The target was an ESAT-6-like protein from Actinomycetes, a member of a family of small, largely helical proteins.

Target sequence: MRYEVDSVEVTQTAVRMRATIAAVEAEVSSMMGQLTALQSSWSGAASSAFAALAQEWKATQTQVETNLTNITEALDQVASEYASVEDLAVQTFSGS

The starting design was an 83-residue minibinder with two helices: DDDDDDDDDDDEREDRRERLRELARELIRLAERQFRIWIRMQREAFVRFLIELREEARRDSDADPRAVDQLDDLIRQARRAFR

The site ran along the target's helices and included the loop at W42. Its surface was largely nonpolar, with target residues such as M17, M31, L35, F50, W57, L68 and V78 facing the binder. The binder's first helix covered most of its length, while the second lay near target M31 to L38.

The structures and binding outcomes here all came from a computer model's assessment of the interface, not from measurement. Each mutant was built on and compared with the reference, meaning the best design up to that point. Mutations always refer to the binder.

## Mutant 1: L30I

L30I came out level with the starting design in the prediction. This first-helix leucine had only grazed target I71, and isoleucine found no lasting contact, so there was probably little to lose. The mutation was not kept.

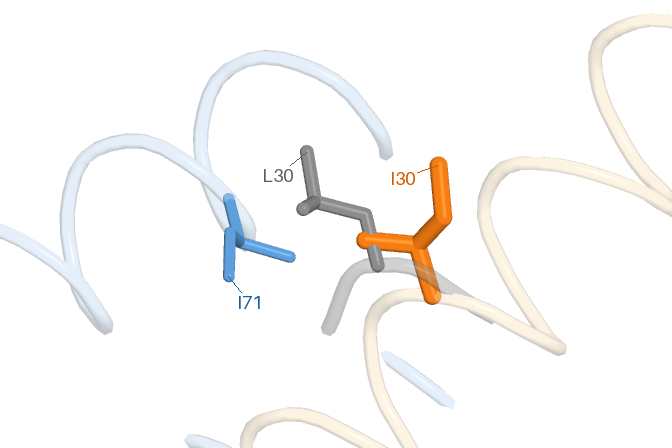
L30I beside target I71, with the old side chain in gray, the new one in orange and target residues in blue. In every panel, a dashed line is a polar contact in that particular model; the text follows the consensus of the predictions, so the two can differ.

## Mutant 2: E56G

With E56G, predicted binding stayed about the same, and the reference stood. The glutamate, late in the first helix, had rested against target A45 and A46. Glycine gave up that packing, which suggested that it contributed little.

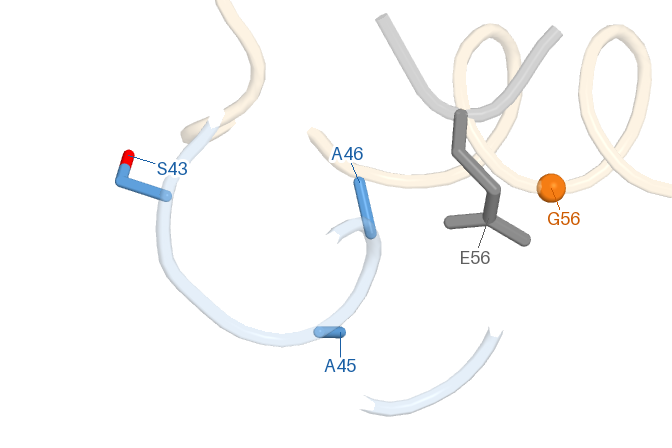
E56G with target S43, A45 and A46.

## Mutant 3: A67S

A67S came out ahead in the prediction and became the reference. In the second helix, alanine had only brushed target S41, whereas serine packed against target W42 and formed a hydrogen bond with it. Adding a polar partner with very little bulk plausibly helped anchor the binder at the target's loop.

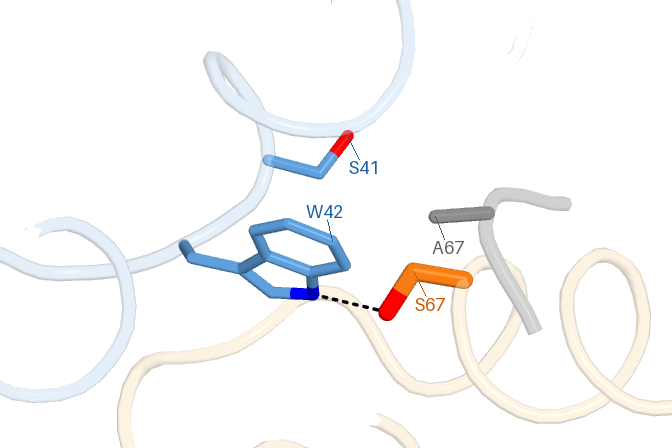
A67S with target S41 and W42.

## Mutant 4: Q34Y

The prediction put Q34Y behind the reference. Glutamine, midway along the first helix, had made only slight contact with target I71. Tyrosine packed against target N67, L68 and I71 and hydrogen-bonded to N67, although binder F49 lost target M32. The richer local contacts did not explain the setback, and glutamine stayed.

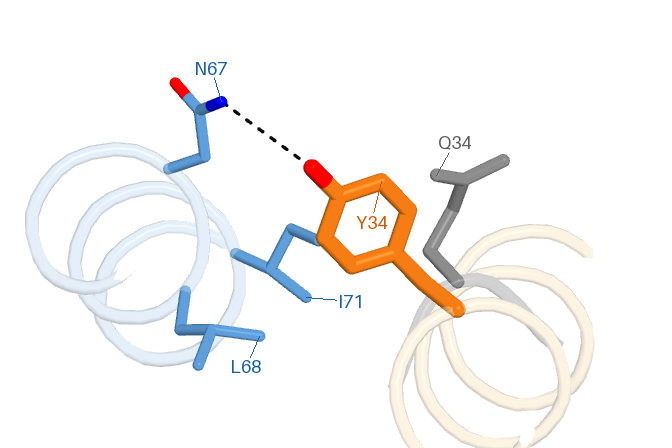
Q34Y with target N67, L68 and I71.

## Mutant 5: E52L and L71N

Together, E52L and L71N fell far behind in the prediction and were dropped. In the first helix, E52 had packed against target L53, while its replacement only skimmed target F50 and L53. In the second, L71 had sat against target L38 and W42, but asparagine made no stable contact. The binder also shifted on the target. Losing leucine from that nonpolar patch was a plausible cause, though neither mutation was tested alone.

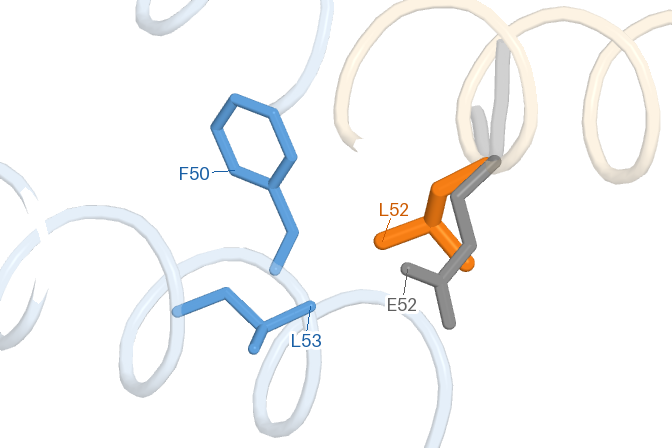
E52L with target F50 and L53, the old binder overlaid on the new pose.

## Mutant 6: F35Y

F35Y came out behind in the prediction, so phenylalanine was retained. Its ring had reached from the first helix to target M17, T20, I21 and L68, and tyrosine kept only M17 and T20. The added hydroxyl probably fitted poorly among these mostly nonpolar side chains, keeping the ring away from I21 and L68.

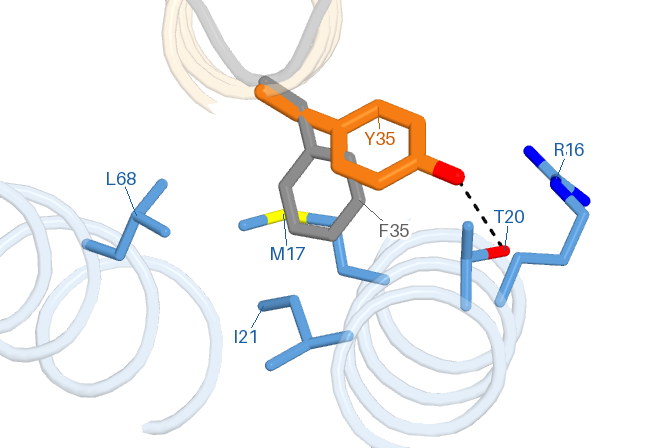
F35Y with target R16, M17, T20, I21 and L68.

## Mutant 7: R17K and A81S

Combining R17K with A81S made no real difference to the prediction, and neither was kept. Arginine in the first helix had lightly touched target Y82 and V85, and lysine did the same with target E86. In the binder's tail, serine grazed target E27 and M31 just as alanine had. Both were conservative changes at the margins of the interface.

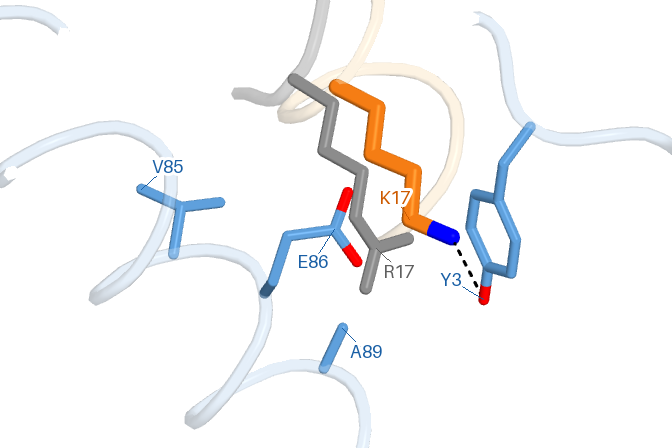
R17K with target Y3, V85, E86 and A89.

## Mutant 8: W38L

W38L moved ahead in the prediction and was carried forward alongside A67S. The first-helix tryptophan had packed against target V64, N67 and L68. Leucine kept N67 and L68, and neighboring binder I39 gained contact with L68, though some contacts elsewhere lapsed. A smaller hydrophobic side chain may have let the helix settle more comfortably against this stretch.

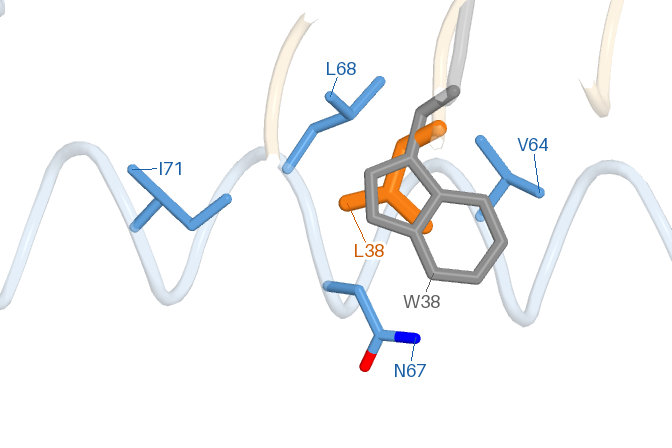
W38L with target V64, N67, L68 and I71.

## Mutant 9: E56A and A81G

The pairing of E56A and A81G roughly tied with the reference in the prediction and was set aside. Binder E56 had been lying against target A49, while alanine only brushed target A46 and A49. Glycine at 81 kept a faint contact with target E27 but none with M31. As in the earlier mutants, neither position appeared to need its side chain much.

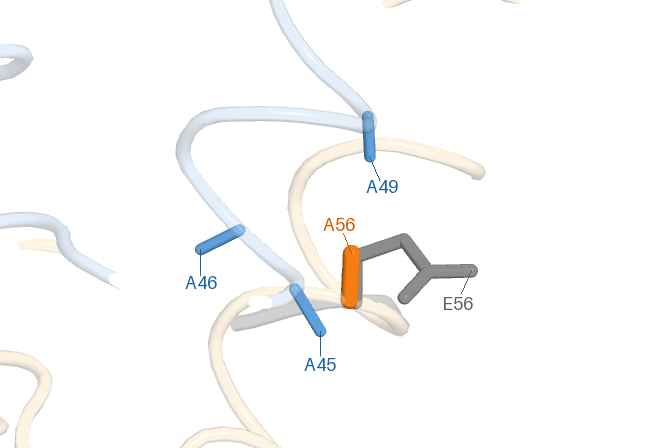
E56A with target A45, A46 and A49.

## Mutant 10: R21Y and F46Y

R21Y with F46Y, both in the first helix, came out far behind in the prediction and was discarded. R21 had made a salt bridge and a backbone hydrogen bond with target D6. Tyrosine kept only the packing there and formed a backbone hydrogen bond with target Y82.

F46 had packed against target M31, M32 and W57, but Y46 lost M32, and binder L74 and Q77 both lost target M31. A hydroxyl may have disturbed this methionine-rich patch, but its effect could not be separated from that of R21Y.

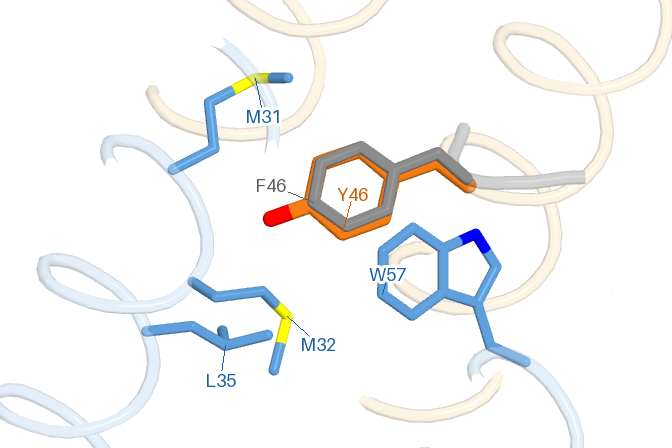
F46Y with target M31, M32, L35 and W57.

## Mutant 11: Q42L and Q70V

The prediction placed Q42L with Q70V ahead, and both joined the reference. In the first helix, leucine kept glutamine's contacts with target W57 and V64 and added target Q61. In the second, valine packed against target L38 as glutamine had. Binder L38 also regained target V64.

Replacing polar amides with hydrocarbon side chains probably suited these nonpolar surfaces, though the gain could not be assigned to either mutation. It came despite the loss of salt bridges from binder R17 to target E86 and from binder R21 to target D6.

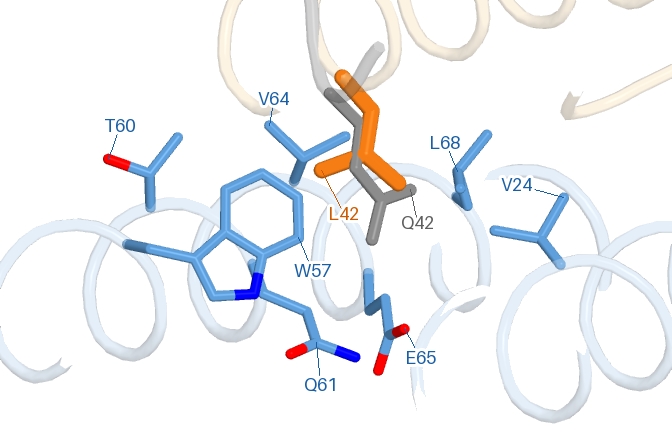
Q42L with target V24, W57, T60, Q61, V64, E65 and L68.

## Mutant 12: I28V and A57V

I28V and A57V, both in the first helix, left the prediction essentially unchanged and were not adopted. Isoleucine had packed against target E9 and V10, and valine met V10 and T13 instead. At 57, valine leaned on target W42 as alanine had. Both positions stayed hydrophobic, which may explain the tolerance.

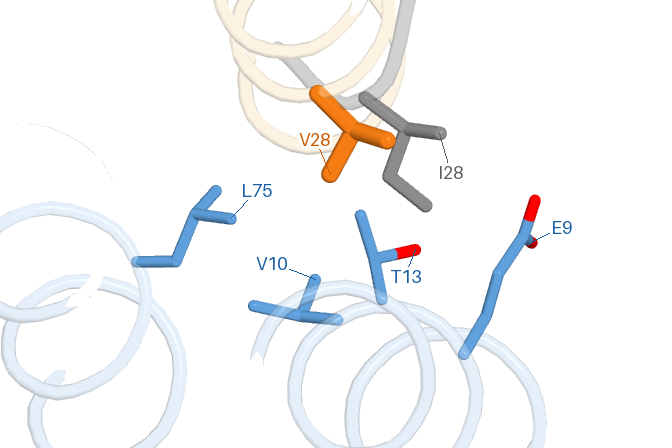
I28V with target E9, V10, T13 and L75.

## Mutant 13: R43N

R43N came out neither ahead nor behind in the prediction. Neither side chain made lasting contact with the target from this first-helix position, consistent with its charge mattering little. Arginine remained.

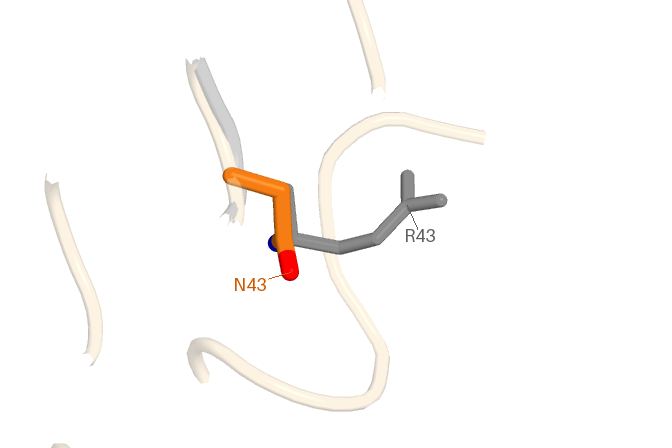
R43N, with no target residue near enough to be drawn.

## Mutant 14: L23R

For L23R, the prediction was about even with the reference, which was kept. By this stage the first-helix leucine had no consistent target contact, and arginine only just reached target Y82. The position seemed peripheral enough to accept a charge.

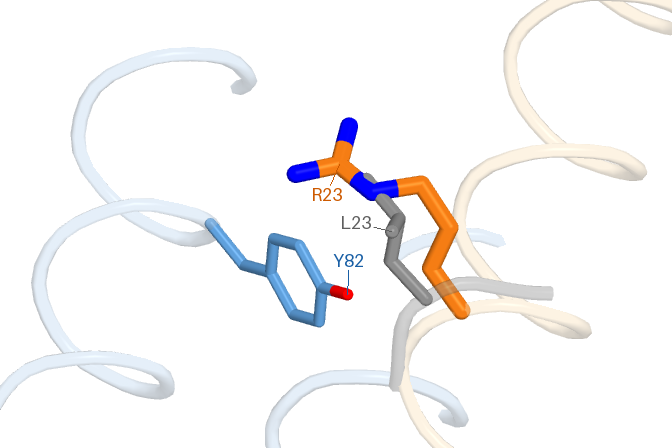
L23R with target Y82.

## Mutant 15: F46N and S67R

The mutant carrying F46N and S67R trailed far behind in the prediction and was not kept. Asparagine traded the ring's packing against target M31, M32 and W57 for hydrogen bonds to target W57 and Q61. Binder L42 and A45 also lost W57. Arginine at 67 still lay against target W42 but lacked serine's hydrogen bond. Either loss could have been costly, and the new polar contacts evidently did not compensate.

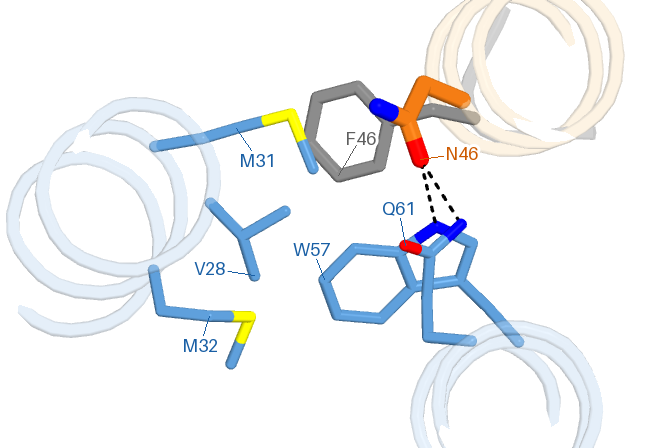
F46N with target V28, M31, M32, W57 and Q61.

## Mutant 16: D62R

D62R finished level in the prediction, leaving the reference unchanged. In the loop between the binder's helices, aspartate had grazed target S41 and S43, and arginine grazed only S41. Such light contact with uncharged residues probably made the charge reversal unimportant.

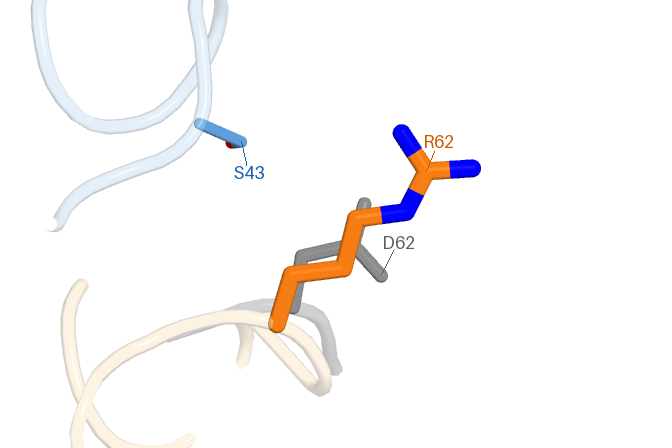
D62R with target S43.

## The final design and the target's preferences

The best design was mutant 11, carrying W38L, Q42L, A67S and Q70V. It came out far ahead of the start in the prediction, with a confidently modelled interface.

Final sequence: DDDDDDDDDDDEREDRRERLRELARELIRLAERQFRILIRMLREAFVRFLIELREEARRDSDADPRSVDVLDDLIRQARRAFR

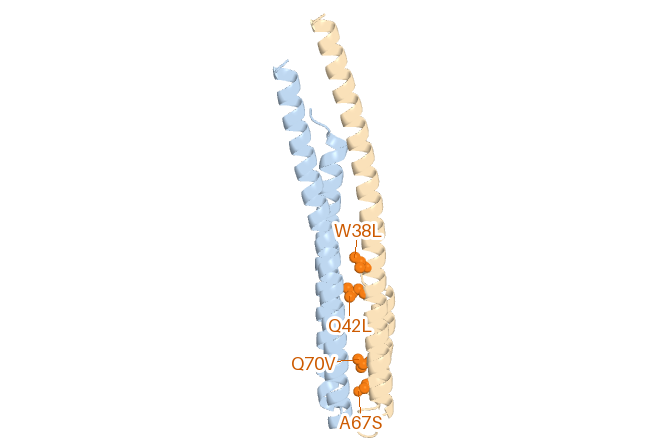
The final complex, with the target in pale blue, the binder in pale orange and side chains that differ from the start as orange spheres.

The predictions favored a long hydrophobic face with closely fitted side chains. Binder position 35 did better as phenylalanine than tyrosine against target M17, I21 and L68, and 38 did better as leucine than tryptophan beside target L68. Leucine at 42, against target W57 and V64, and valine at 70, against target L38, were favored as a pair. At target W42, a small hydrogen-bonding serine suited binder position 67.

Binder F46, against target M31, M32 and W57, and L71, against target L38 and W42, looked worth preserving, although they were changed only in double mutants. Binder F49, L53, L74 and F82 supplied further nonpolar packing but were never varied.

The predictions argued against tyrosine at 34 or 35 and, less certainly, against polar replacements at 46 or 71, tyrosine at 21 and arginine at 67. The changes tried at binder positions 17, 23, 28, 30, 43, 56, 57, 62 and 81 made little predicted difference. Overall, the predictions favored a good nonpolar fit over extra bulk or hydrogen bonds gained at the expense of packing.